Designing a minibinder against a bacterial dUTPase

This site on bacterial deoxyuridine 5'-triphosphate nucleotidohydrolase (dUTPase) poses a mixed chemical problem. A strand offers backbone hydrogen bonds, nonpolar side chains lie beside it, and nearby loops carry charges of both signs. A binder has to accommodate all of these on one small face.

Target sequence: MSQAASGMDLYAAVDSETVVERNEVILIPTGIFIALPLGYEAQVRPRSGLALKHGITIVNSPGTIDSDYRGEIGIILCNQGKGKFVVERGMRIAQLVVQPVIHAELEEVEELEDTHRGEGGFGHTGH

Starting design, a 71-residue minibinder: MVRYKVNDDGNYVIYEVEDDDDPLIRYITIYNDDDEELVKILFRFRDEDTLDMFMSWFEDLMEELGAEVIE

A model of the two together, with the target as the first chain:
Amino acid sequence: MSQAASGMDLYAAVDSETVVERNEVILIPTGIFIALPLGYEAQVRPRSGLALKHGITIVNSPGTIDSDYRGEIGIILCNQGKGKFVVERGMRIAQLVVQPVIHAELEEVEELEDTHRGEGGFGHTGH
Amino acid sequence: MVRYKVNDDGNYVIYEVEDDDDPLIRYITIYNDDDEELVKILFRFRDEDTLDMFMSWFEDLMEELGAEVIE
């Protein structure tokens, strides 16, 4: 079932050709808003081809979209390459991966006298 | 409403695309091969161009995966 939750391409929804100069950080809109059910999150992941071929990174985008986020999905790019990089409308710039979130329920308890041991609750007649 | 059946080595997944009264909203629901809903995602698009671009990509992806359109 490897394709059941496969990533979805995110495309640049810029109004016109957008130039990203060397060392420039820019927000690229995707024009997409999502609502995830409880227990799910989405992650924005970089496309390795952009990093290898053009020196483009996604800055400050851990890419986590919680189930209560309703804003536009935006991609923060940084051009660490040697020359300018041009973002055209419809260019694939990132990937969105939707996946379930499993929370371990951690319960911090005070020490239980009957579980500390060797004697547990059985070692004392008043437990 | 359009459903795509994608086969994967003897199993399958169903992708269901539904419209909304708001023309810029689509739902994509994923079902396993026991017809159990795995997830339902609401997508809202800024404008028709963005919606068309995304849906064209989605349809191309379904074709790449060899999906069968079902009712």

All structures and outcomes here are computed rather than measured, with each edit's effect inferred from a model's assessment of the predicted interface. Every mutant is made from and compared with the incumbent, the best design so far. Target residues are labelled as such, and all others belong to the binder. At the start, the binder's fourth strand pairs with the backbone of target F33 and A35, then leads through a loop into the first helix, which also lies against the target.

The first mutant, R44→M in the fourth strand, leaves predicted affinity about the same. Both residues rest against target F33 and form a backbone hydrogen bond with it, so the arginine's charge appears dispensable. The starting design remains the incumbent.

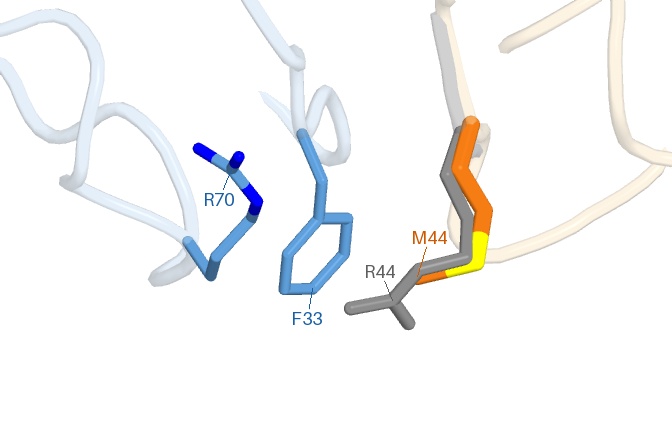
R44→M beside target F33 and R70, with the old side chain gray, the new one orange and target residues blue. Here and below, any dashes link polar atoms that lie close in one sampled model; the description keeps to bonds found in a majority of the models.

F45→Q, one position along, gives a far poorer predicted binder. The phenylalanine lies against target I32, whereas with glutamine the binder cannot be placed reliably. A polar amide is probably a poor substitute for the ring at this nonpolar contact.

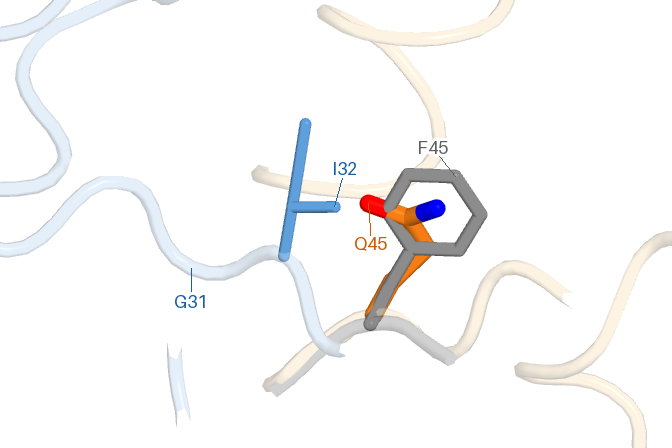
F45→Q with target G31 and I32.

With F43→N, in the same strand, predicted affinity decreases sharply. F43 meets target M8 and I34, both hydrophobic, and the mutant has no dependable bound arrangement. Either the smaller size or the polarity of asparagine could be responsible.

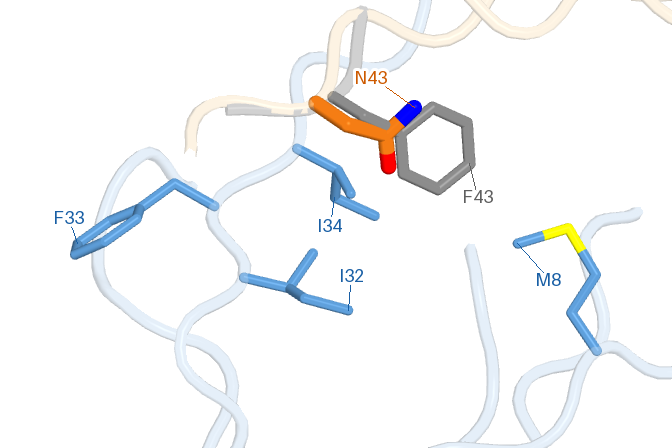
F43→N among target M8, I32, F33 and I34.

The double mutant I41→F + T50→Y underperforms in silico. In the strand, F41 keeps the contacts with target L36 and V98 and adds target P37. In the helix, Y50 trades target G31 for target A13 and R89. R46 gains a salt bridge to target E72, but hydrogen bonds from L38 to target Y40 and from W57 to target D9 disappear. The added bulk may shift the binder, though neither edit can be blamed separately.

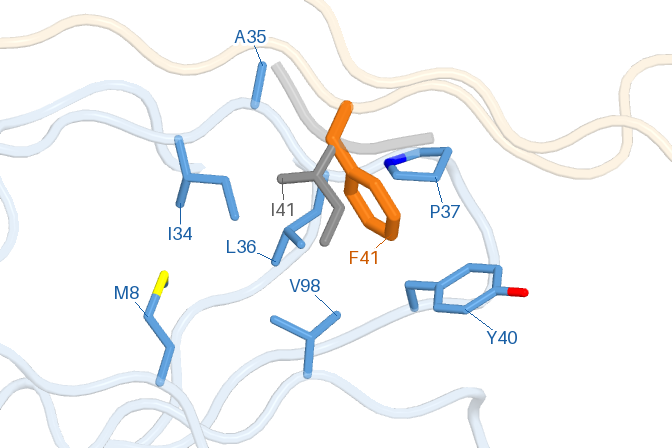
The I41→F edit, with target residues including L36, P37, Y40 and V98.

For F43→A, the predicted effect is strongly negative. The ring that reached target M8 and I34 is gone, and again no reliable complex emerges. Since alanine is nonpolar, the two mutants at this position together suggest that hydrophobic bulk is needed.

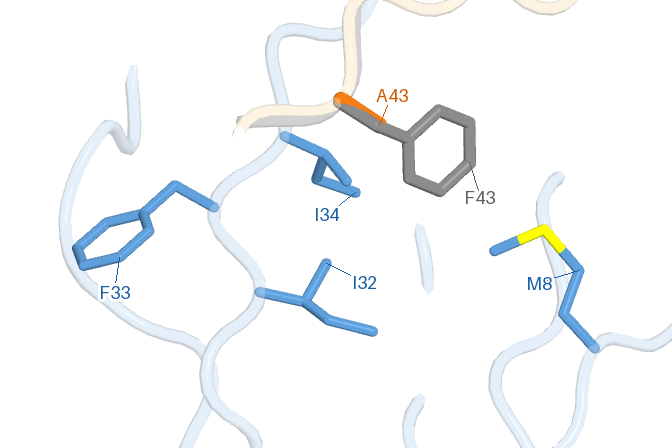
F43→A with target M8, I32, F33 and I34.

D33→L + T50→I outperforms the incumbent in silico, and both edits are carried forward. Position 33, in a loop, has no lasting target contact before or after. I50 keeps threonine's contact with target G31 and also reaches target A13, while R46 gains a salt bridge to target E72. Replacing a hydroxyl with hydrocarbon plausibly suits these small target residues, but the pair does not isolate that edit.

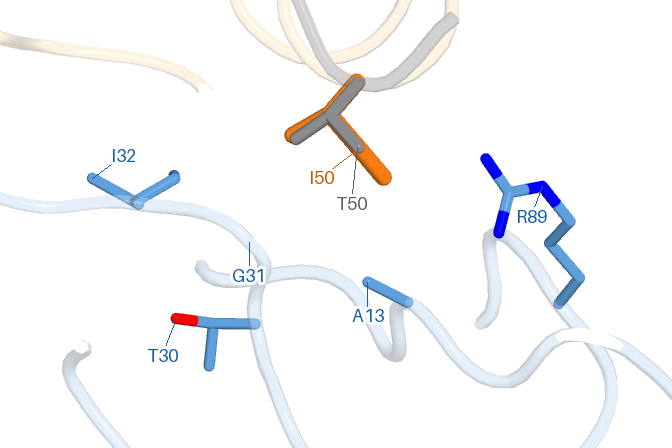
The T50→I edit near target A13, T30, G31, I32 and R89.

F54→N, in the helix, has a roughly neutral predicted effect and is not kept. Phenylalanine sits against target I32, while asparagine only grazes target D9, Y11 and I32. A salt bridge that the incumbent forms between D49 and target R89 is also lost. This ring seems much less important than the two in the strand.

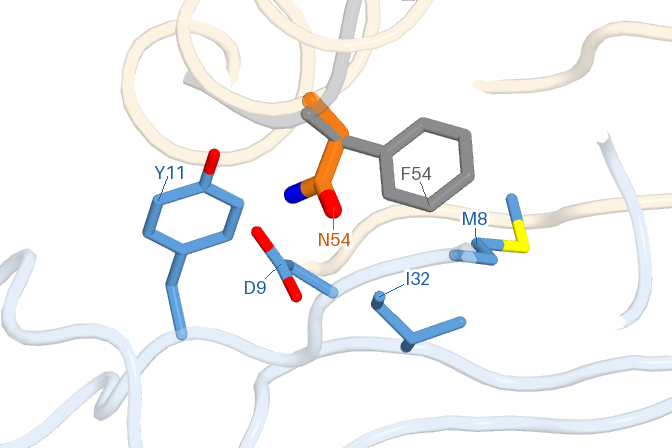
F54→N with target M8, D9, Y11 and I32.

Predicted affinity holds steady with L38→F, early in the fourth strand. A backbone hydrogen bond to target Y40 gives way to a glancing contact, so that bond appears not to be essential. The incumbent keeps its leucine.

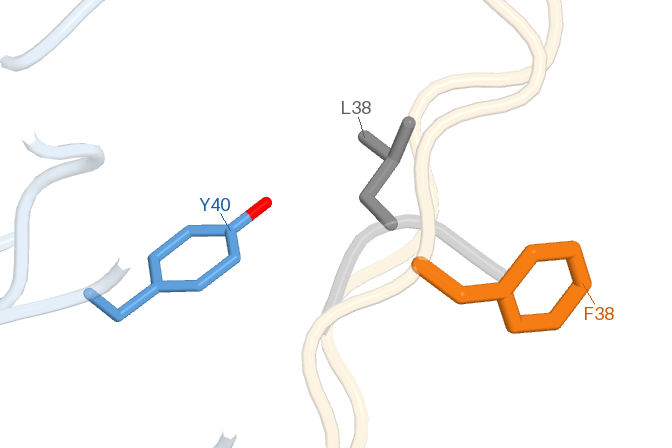
L38→F next to target Y40.

K40→T performs on a par with the incumbent in silico and is set aside. Lysine and threonine both merely brush target A35 and P37, which suggests that this strand position has little at stake in either length or charge.

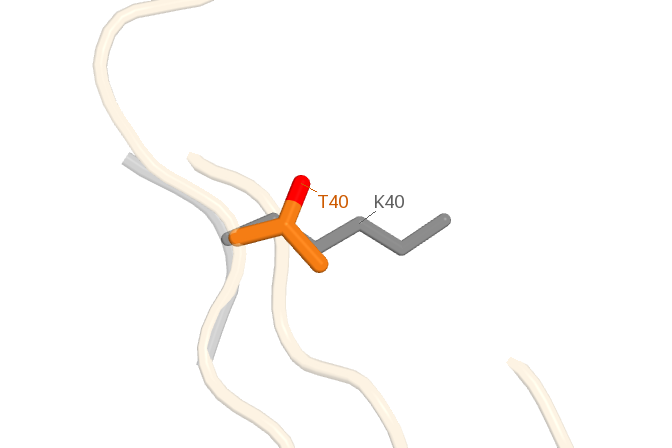
K40→T, with no target residue near enough to draw.

D8→S, in the first strand, is neither a better nor a poorer predicted binder. The aspartate touches target S2, and serine finds no steady partner. Meanwhile F54 shifts from target I32 to target M8. The contact near the target's N-terminus looks expendable, and the incumbent stands.

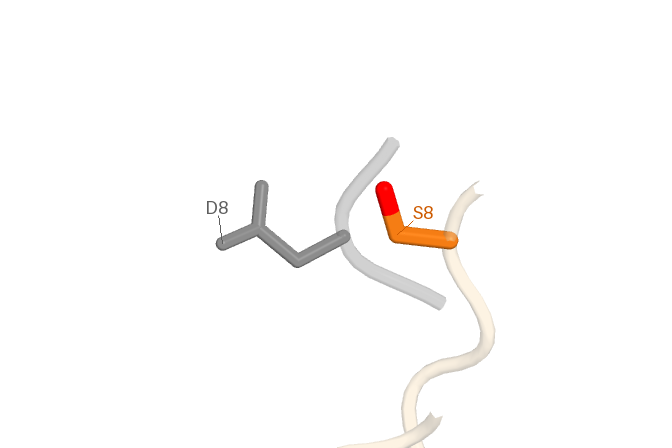
D8→S, with the old binder laid onto the new pose and no target residue near enough to draw.

I41→M + L42→V leaves predicted affinity essentially unchanged, and neither edit is kept. M41 retains target L36 and V98 and extends to target M8. V42 preserves both the packing and the backbone hydrogen bond with target A35. These strand positions apparently tolerate this exchange of one nonpolar pair for another.

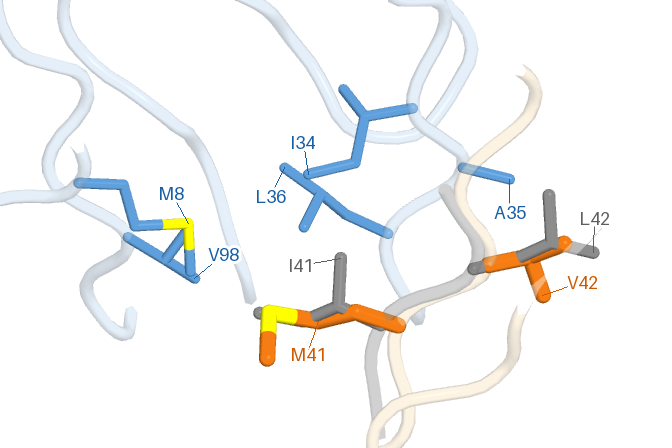
I41→M + L42→V with target M8, I34, A35, L36 and V98.

With D47→E, in the loop before the helix, predicted affinity increases, and the mutant becomes the incumbent. Both acids form a salt bridge with target R89. Glutamate's extra methylene may allow a better geometry, despite bringing its charge near the like charge of target D15. Adjusted packing could also contribute, as I50 gains target I32 and F54 moves from there to target M8.

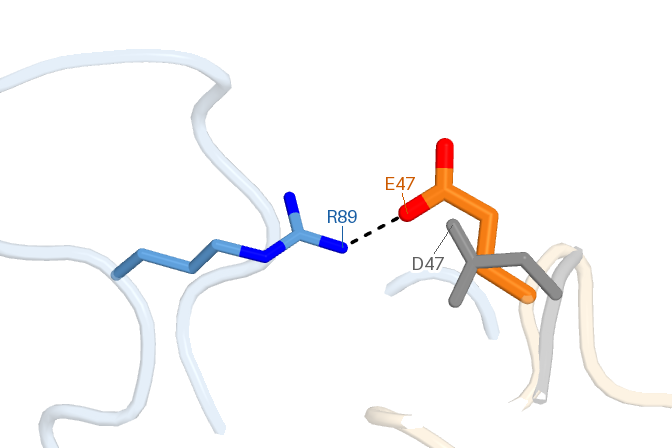
D47→E beside target R89.

I50→K underperforms by a wide margin in silico. Isoleucine now nestles against target A13, G31 and I32, and with lysine the model finds no convincing placement. The likely cost is burying a charge in this nonpolar spot, perhaps compounded by repulsion from target R89.

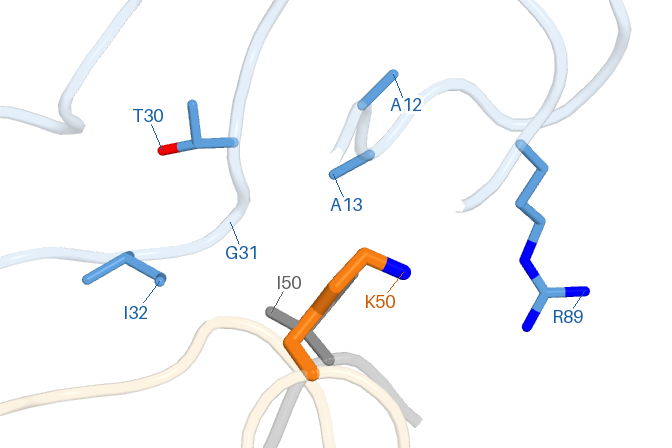
I50→K with target residues including A13, G31, I32 and R89.

W57→G, further along the helix, gives a far better predicted binder and is carried forward. Tryptophan leans on target M8 and D9, whereas glycine only skims target Y11. F58 now reaches target M8 and F54 regains target I32, although L42 loses its packing against target A35. Glycine usually destabilizes helices and offers no side chain, so one reading is that the bulky indole was keeping neighboring residues from settling against the target.

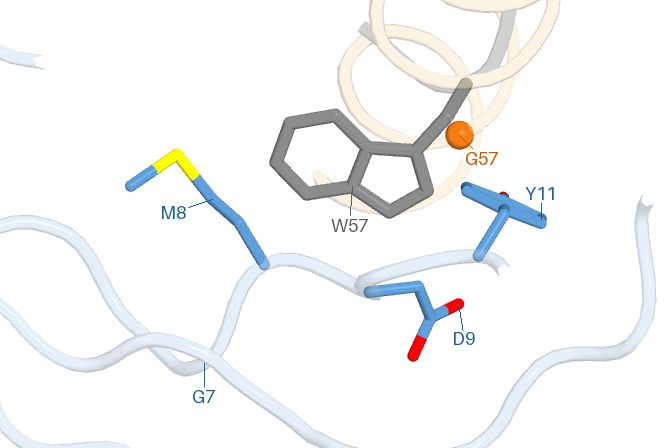
W57→G with target G7, M8, D9 and Y11.

The predicted effect of M53→R is about neutral, so methionine stays in the helix. Arginine preserves the contact with target Y11 and turns packing against target G90 into a hydrogen bond to its backbone, but also approaches the positive target R92. Elsewhere, L61 gains target M8 and I50 loses target I32. These gains and losses may cancel.

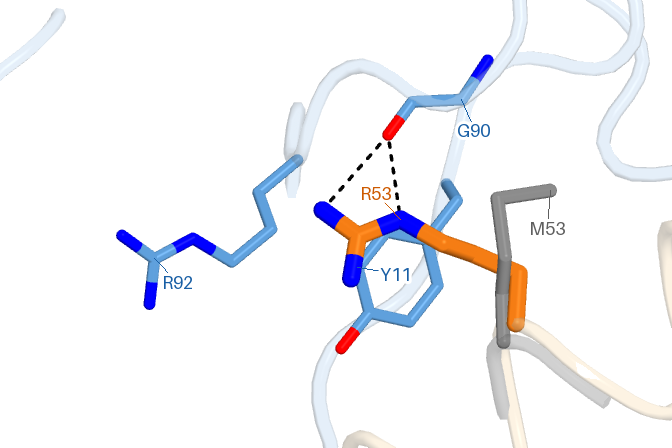
M53→R with target Y11, G90 and R92.

D49→E, early in the helix, matches the incumbent in silico without replacing it. Either acid pairs with target R89, so length seems unimportant here. E47 no longer sits close to target D15, with no evident benefit.

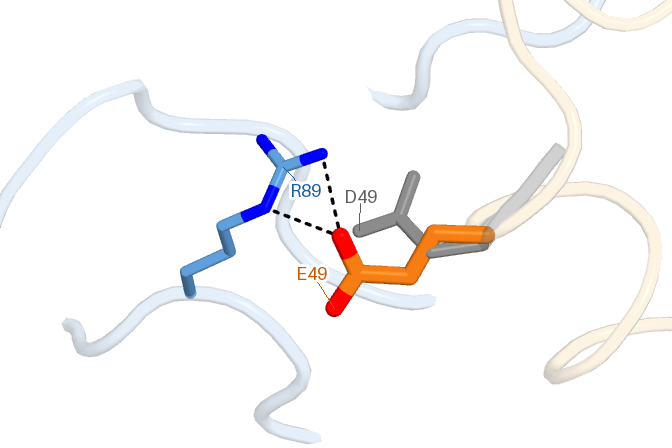
D49→E beside target R89.

D49→E + E64→S brings no appreciable change in predicted affinity. The salt bridge to target R89 persists, and E47 again moves away from target D15. Helix position 64 has no steady target contact with either side chain, consistent with its edit adding little.

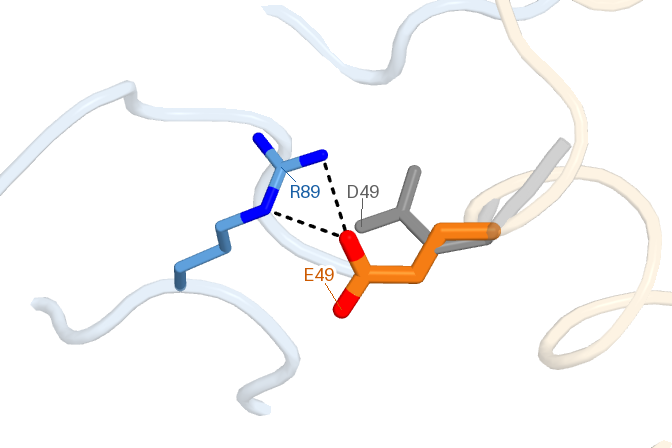
The D49→E edit of the double mutant, with target R89.

The best design overall carries D33→L + D47→E + T50→I + W57→G. It is a far better predicted binder than the starting design, and its interface is modelled with confidence.

Final sequence: MVRYKVNDDGNYVIYEVEDDDDPLIRYITIYNLDDEELVKILFRFREEDILDMFMSGFEDLMEELGAEVIE

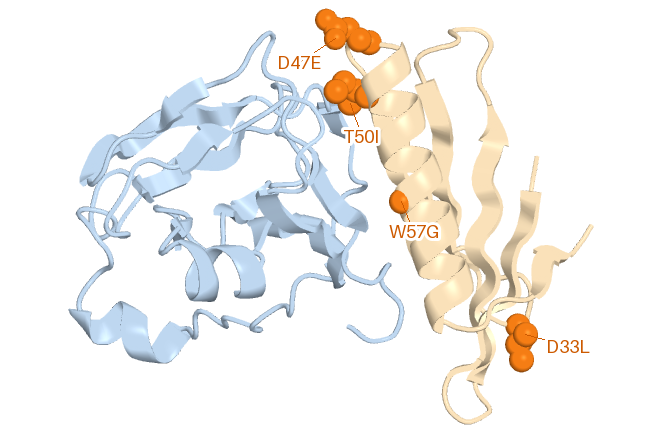
The whole final complex, with the target pale blue, the binder pale orange and the side chains that differ from the start as orange spheres.

The predictions favor a binder that pairs with the target's backbone, through L42, R44 and R46 to target A35, F33 and G31 respectively, and supports that pairing with large hydrophobic side chains. F43, against target M8 and I34, and F45, against target I32, appear central. Position 41, facing target L36 and V98, suits isoleucine and seems to accept methionine, while positions 38, 40, 42 and 44 tolerate the replacements tried.

Beyond the strand, the predictions favor glutamate at 47 and either acid at 49 facing target R89, along with a branched nonpolar residue at 50. They prefer glycine to tryptophan at 57, with F54 and F58 covering target M8. They argue against small or polar residues at 43, glutamine at 45, lysine at 50, and aromatic rings at 41 and 50 together.